The target is a bacterial DUF86 domain-containing protein.

Target sequence: MSRRDDRVFLLHMRDAAQQAAAMVSGRTRADLDSDAILMLALTRALEIVGEASKNVSQGFRDRHPELPWQDIAGLRNRLIHEYFNVNLDLLWQIATEDAPMLERQINAVLLSLLGPASPGTAEA

Starting minibinder sequence: MTQEERTLKEALKVLYQSFEYETGPGGSFEEAVDYAMDALDFARQVSPAPKFTREEVEKVLKEVIEER

The predicted pose of the binder on its target:
């Protein structure tokens, strides 16, 4: 998988984490019990994060150990139990605490890919 | 806009992202609506939720796409 593909998947991860964090703004944990659409949207956003991370190359992951790759890749399995039984306490914790942190961490990695040169200055 | 409508719109933003991730550039609007309807129907099987008509989903999904 090419290095350009790695950046695309990082962007997918970042955007989905950002959306998960935004959706819980102004909400409460109880909303996950009463609003299946919110639960669906949060679960799907975090699934995107996990699935996109699996497409990031091993070489890239080895160069960026600051990201919690194993936790990210395991998101679907940790959230969805038997029979599509979603762990709502964990979903809430990830959306309110981990997703904002992951968004910041991914943004830092994306910035590091520009290197010391200004954006748009390619070595080609 | 009601909370229900806002939540639907936020969900459709994520569902459309998920659809794009799976289909790449070749997905059609009709396929995106089908994807969203299936996901919303599935959510209702696991927890109480409002049922939205296909027309309602189409309207909001068009707004989501146009705002991108």

All structures and changes in binding described here are predictions, not measurements.

## A43K

Binder A43, in helix 2, packs against target L40. What happens when A43K puts a lysine there?

The mutant is a poorer predicted binder than the starting design, which remains the template for further mutations. It has no reliable docked position, perhaps because a long, charged side chain fits badly against leucine.

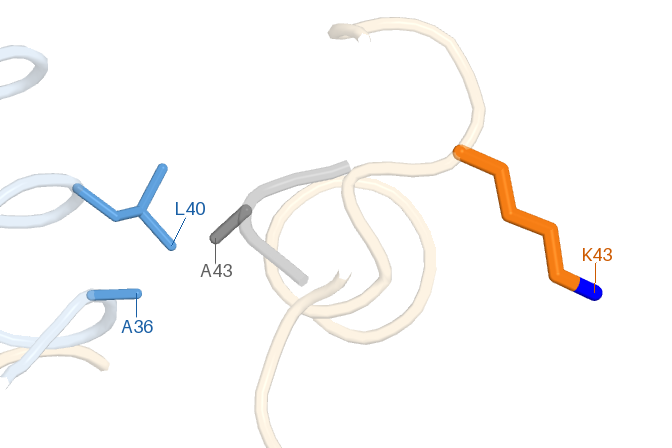
A43K overlaid on the template's pose near target A36 and L40, with the old side chain gray, the new one orange and target residues blue. Each close-up shows one of several predicted models, with close polar atoms joined by dashes; a bond that most other predictions lack is treated as absent in the text.

## L40N

The binder's own L40, also in helix 2, rests on target I37. How does L40N fare?

It scores below the template and is dropped. The binding mode again becomes uncertain; polar asparagine is probably a weak substitute in a hydrophobic contact.

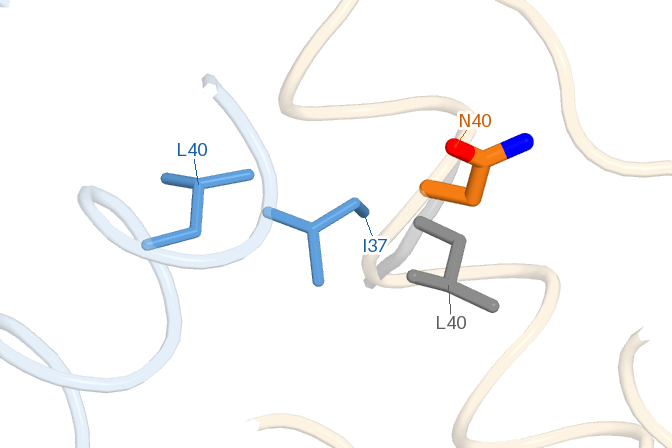
Binder L40N beside target I37 and L40.

## Y21I

Binder Y21, in helix 1, packs against target H12, E51 and A52 and hydrogen-bonds to N55 and the E51 backbone. What does Y21I do?

This mutant is predicted to bind far better and becomes the template. I21 packs on target H12 and I48, while binder V46 loses target F84. Despite the missing hydrogen bonds, a compact hydrophobic residue seems to let the helix sit more favorably.

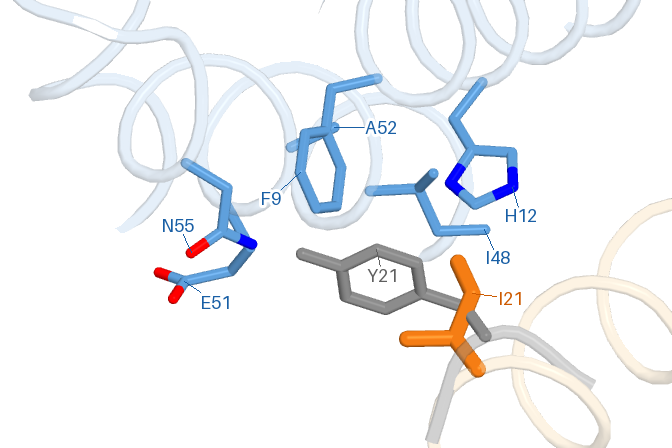
Y21I among target H12, I48, E51, A52 and N55.

## Q3D

Near the start of helix 1, binder Q3 only grazes target R27. Where does Q3D rank?

It ranks lower, so Q3 stays. Aspartate could in principle pair with arginine, but D3 makes no lasting target contact. The contacts leave the decline unexplained.

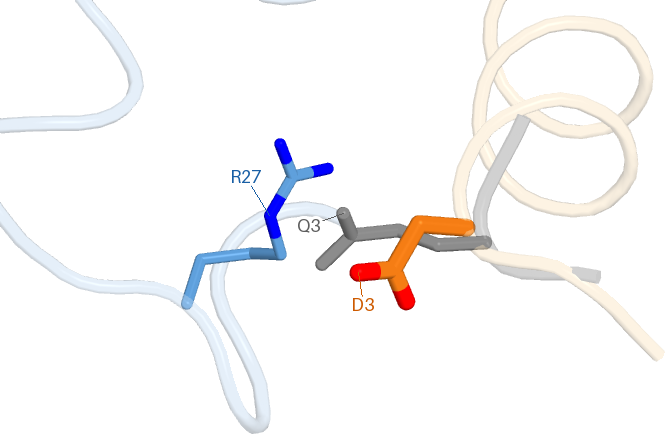
Q3D near target R27.

## P48F

Binder P48, in the loop after helix 2, brushes target S34 and A36. What follows from P48F?

The mutant is a far poorer predicted binder, with no dependable placement on the target, and is discarded. Proline restricts the backbone, so it may be holding this loop in shape.

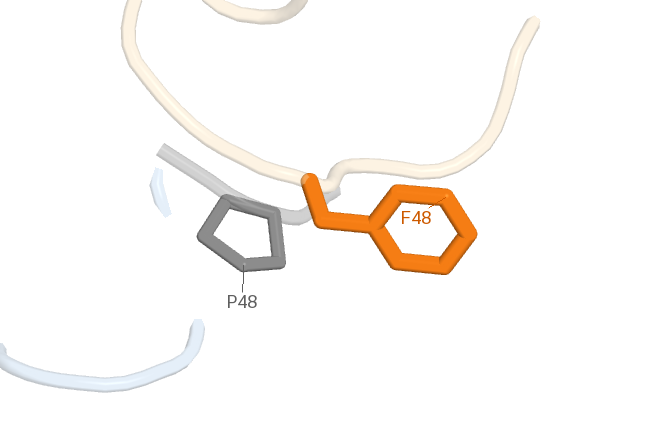
P48F, with no target residue close enough to be drawn.

## Q17L

In the current template, binder Q17 in helix 1 hydrogen-bonds to the backbone of target H12 and packs on I48. How does Q17L compare?

It scores far above the template and replaces it. L17 packs against target D15, A16 and I48, although binder L15 loses target R44. Covering the nonpolar A16 and I48 is probably worth more than the hydrogen bond.

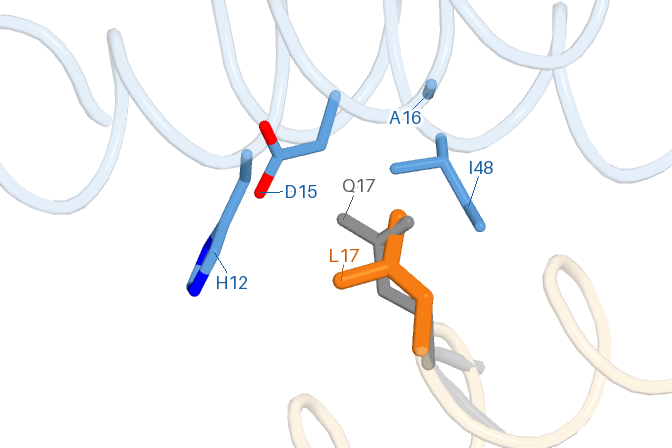
Q17L with target H12, D15, A16 and I48.

## L40W + A43F

Binder L40 touches target I37, and binder A43 now touches target A36 and I37. What comes of enlarging both with L40W + A43F?

The pair is predicted to bind far worse and is set aside. W40 reaches target I37 and L40, and F43 meets target L40 and R44. Some contacts form elsewhere, but binder T7, S18 and I21 lose theirs with target D35, R44 and I48, respectively. The rings may shift the whole binder, though neither can be blamed individually.

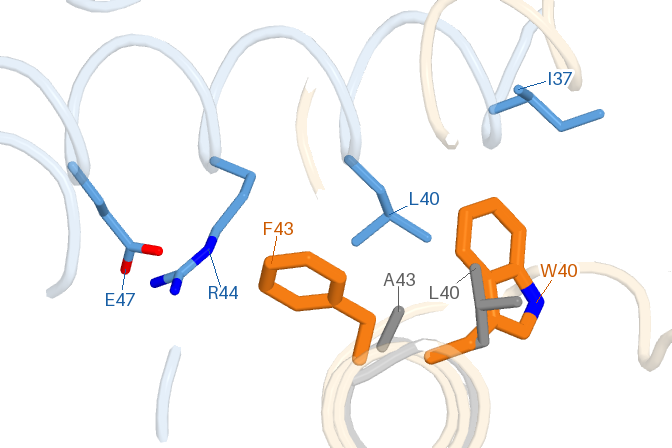
L40W + A43F near target I37, L40, R44 and E47, with the template laid onto the mutant's pose.

## F42W

Binder F42, in helix 2, lies against target L40 and F84. What is the effect of F42W?

The mutant ranks lower, and F42 is retained. W42 keeps target L40 and picks up M39 but loses F84, suggesting that the smaller ring is better placed to pair with that aromatic neighbor.

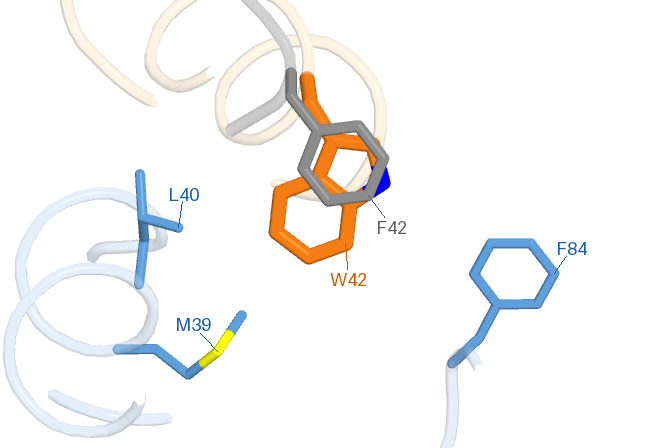
F42W with target M39, L40 and F84.

## I21Y

Binder I21 packs on target H12 and I48. With L17 now present, how does the reversal I21Y do?

It scores far below the template, so isoleucine stays. Y21 regains its former contacts and hydrogen bonds and adds target F9. Target I48 gains binder S18 but loses binder L17. In both backgrounds the predictions prefer isoleucine, apparently valuing packing near I48 over tyrosine's longer reach.

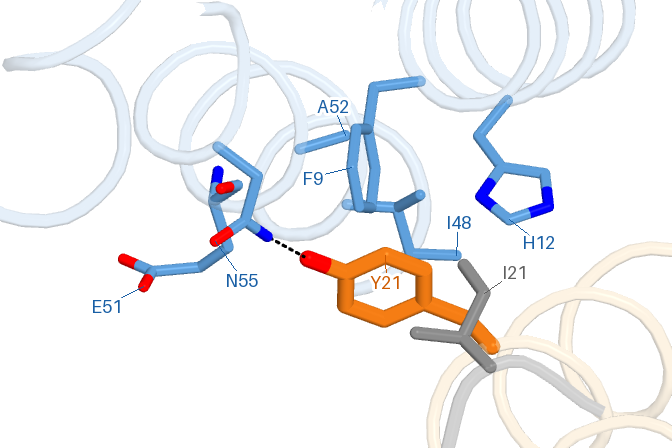
I21Y among target F9, H12, I48, E51, A52 and N55.

## E22S + P48R

Binder E22, in helix 1, forms a salt bridge with target R44, while binder P48 skims target S34 and A36. What does E22S + P48R bring?

It gives a far poorer predicted binder and is not kept. Neither new residue holds a target contact, and binder K13 and A43 lose target Q19 and A36, respectively. The broken salt bridge could matter, as could the missing proline, whose earlier replacement was also costly.

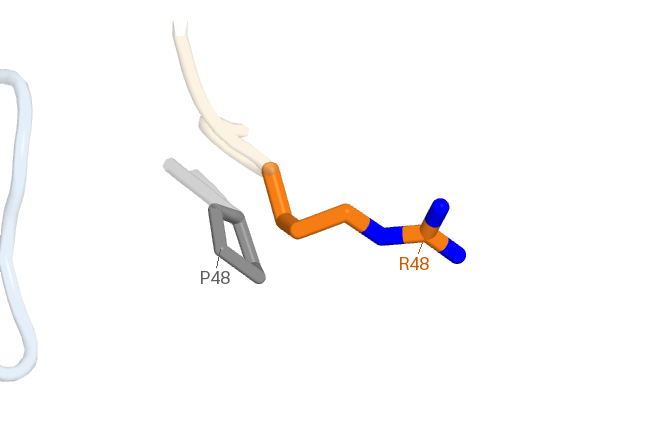
P48R, with no target residue within drawing range.

## A11G + S47H

Binder A11, in helix 1, lightly touches target I37 and A41; binder S47, in the loop, does the same with target D33 and A36. How does A11G + S47H turn out?

The mutant is predicted to bind worse, leaving the template unchanged. G11 keeps the faint contacts and H47 packs on target A36. Binder V14 gains target A41, but binder T7 and A49 lose target R27 and I37, respectively. Glycine may loosen the helix, though this pair cannot separate the two effects.

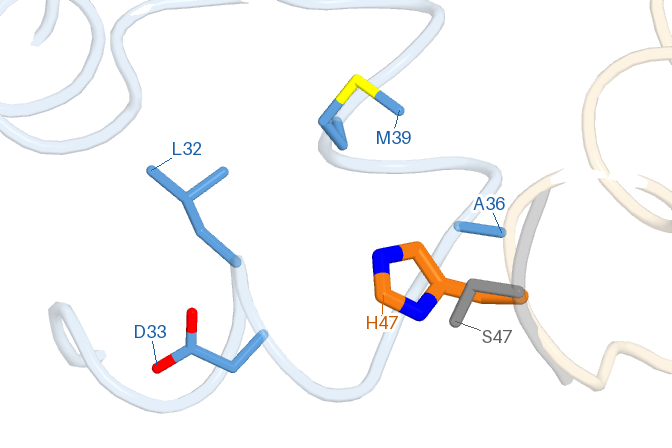
S47H near target L32, D33, A36 and M39.

## V14I + L17I

In helix 1, binder V14 packs on target Q19, M23, R44 and A45, and binder L17 on target D15, A16 and I48. Where does V14I + L17I land?

It ranks far lower and is discarded. I14 keeps target Q19 and A45 but trades M23 and R44 for A16 and A41. I17 retains only target D15, and binder T7 loses its hydrogen bond to target D35. Shape evidently matters as well as hydrophobicity, though either mutation could be responsible.

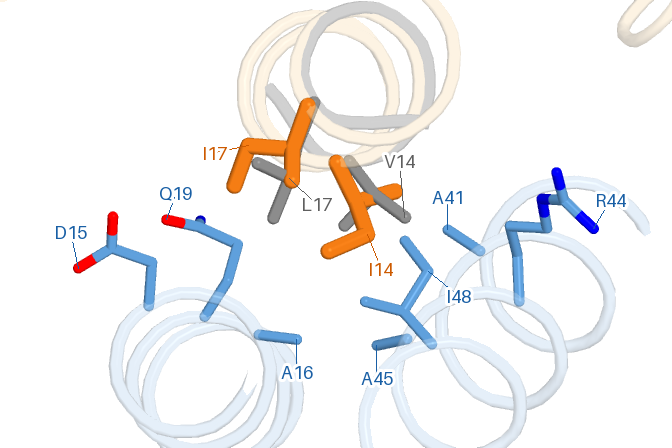
V14I + L17I among target D15, A16, Q19, A41, R44, A45 and I48.

## K13N + L15F

Also in helix 1, binder K13 packs on target Q19, while binder L15 has no persistent target contact. What does K13N + L15F change?

The mutant is a better predicted binder and becomes the template. N13 still meets target Q19, F15 reaches target A41, and binder R6 now packs on target R27. The ring may fill unused space, but the gain belongs to the pair.

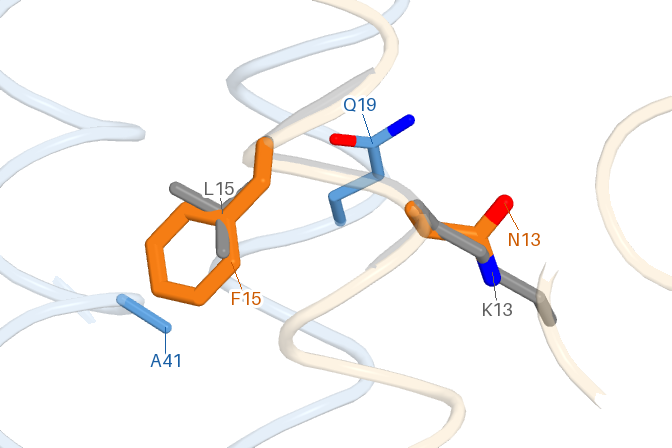
K13N + L15F with target Q19 and A41.

## E22D

In this template, binder E22 makes only glancing contact with target R44. How does the shorter side chain of E22D compare?

It scores about level with the template, which stays. D22 keeps the charge and the same marginal contact, so there is probably little to gain or lose.

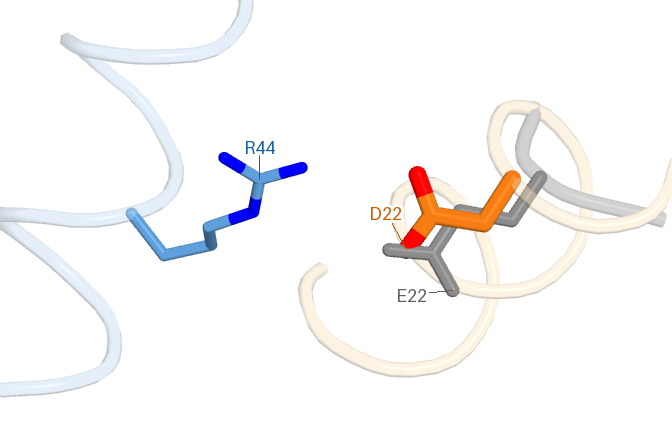
E22D near target R44.

## S47H

Binder S47 still grazes the surface at target D33 and A36. What does S47H do alone?

It ranks about the same and is not adopted. H47 hydrogen-bonds to the backbone of target D33 and packs on S34, without evident benefit. This points toward A11G as the earlier liability, although the template has since changed.

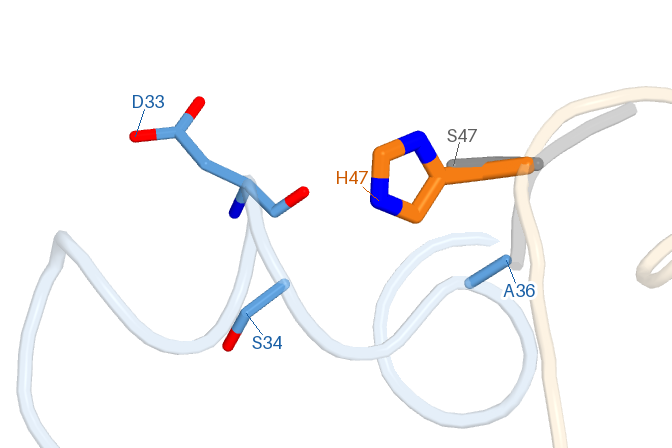
S47H with target D33, S34 and A36.

## R68N

Binder R68, at the C-terminus, just brushes target Q19. What is expected of R68N?

Predicted binding is essentially unchanged, and R68 stays. N68 makes no regular target contact, suggesting that this end of the chain contributes little.

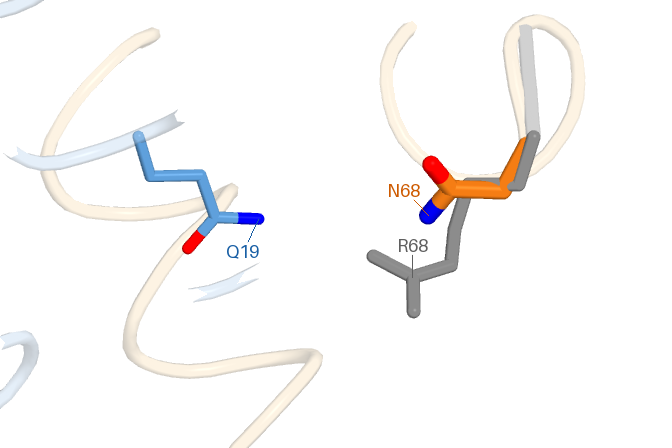
R68N near target Q19.

## S18E + S47G

Binder S18, in helix 1, hydrogen-bonds to and packs on target R44, while binder S47 sits lightly against target D33 and A36. How does S18E + S47G fare?

The mutant is predicted to bind better and is carried forward. E18 forms a salt bridge with target R44, and G47 only skims target A36. Binder V14 gains target A41 and binder F15 gains target L40 and R44, while binder I21 loses target I48. The charge pair is a plausible cause, but neither mutation is tested alone.

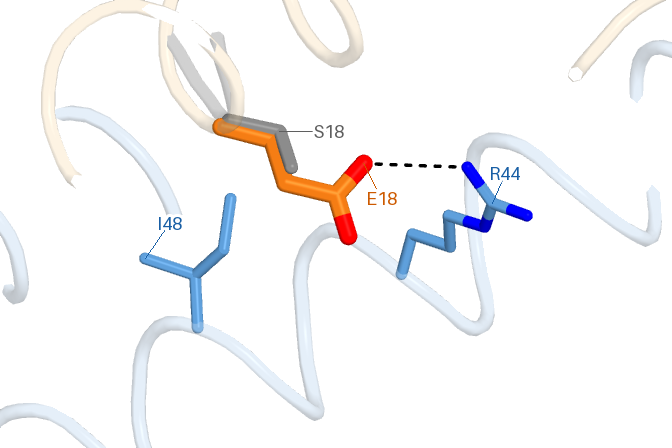
S18E with target R44 and I48.

## What the target wants

The best design combines K13N + L15F + Q17L + S18E + Y21I + S47G. It is a far better predicted binder than the start, with a confidently modelled interface.

Final sequence: MTQEERTLKEALNVFYLEFEIETGPGGSFEEAVDYAMDALDFARQVGPAPKFTREEVEKVLKEVIEER

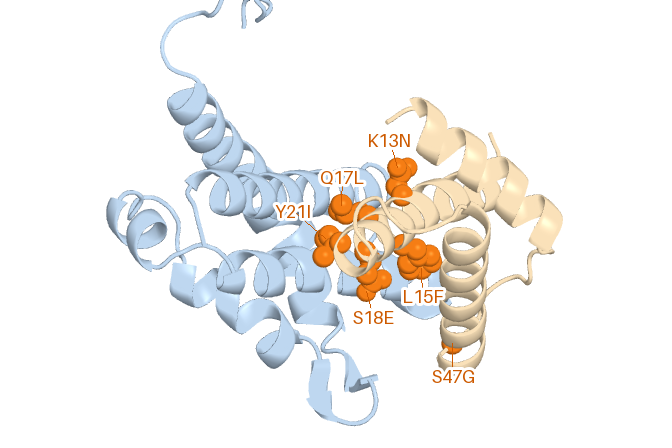
The final complex, with the target pale blue, the binder pale orange and side chains that differ from the start as orange spheres.

The predictions favor a closely fitted hydrophobic face on binder helix 1. V14 sits among target Q19, M23, A41, R44 and A45, and F15 covers target L40, A41 and R44. The clearest gains come from leucine at binder position 17, against target A16 and I48, and isoleucine at 21, against target H12. Polar pairs flank this face: binder E18 with target R44, and binder E10 with target R27. Binder T7 hydrogen-bonds to target R27 and D35, and binder R6 to the backbone of target A22 and S25, though these two positions and E10 are never varied.

In helix 2 and the following loop, the predictions favor keeping binder L40 on target I37, F42 on target L40 and F84, a small A43, and proline at 48. Binder V46 adds packing on target F84, and binder A49, P50 and F52 gather around target I37. Binder positions 47 and 68 appear more tolerant.

The changes to avoid, on these predictions, are tyrosine at binder position 21, aspartate at 3, asparagine at 40, tryptophan at 42, lysine at 43, paired aromatics at 40 and 43, paired isoleucines at 14 and 17, and bulky replacements for P48. Glycine at 11 is also suspect.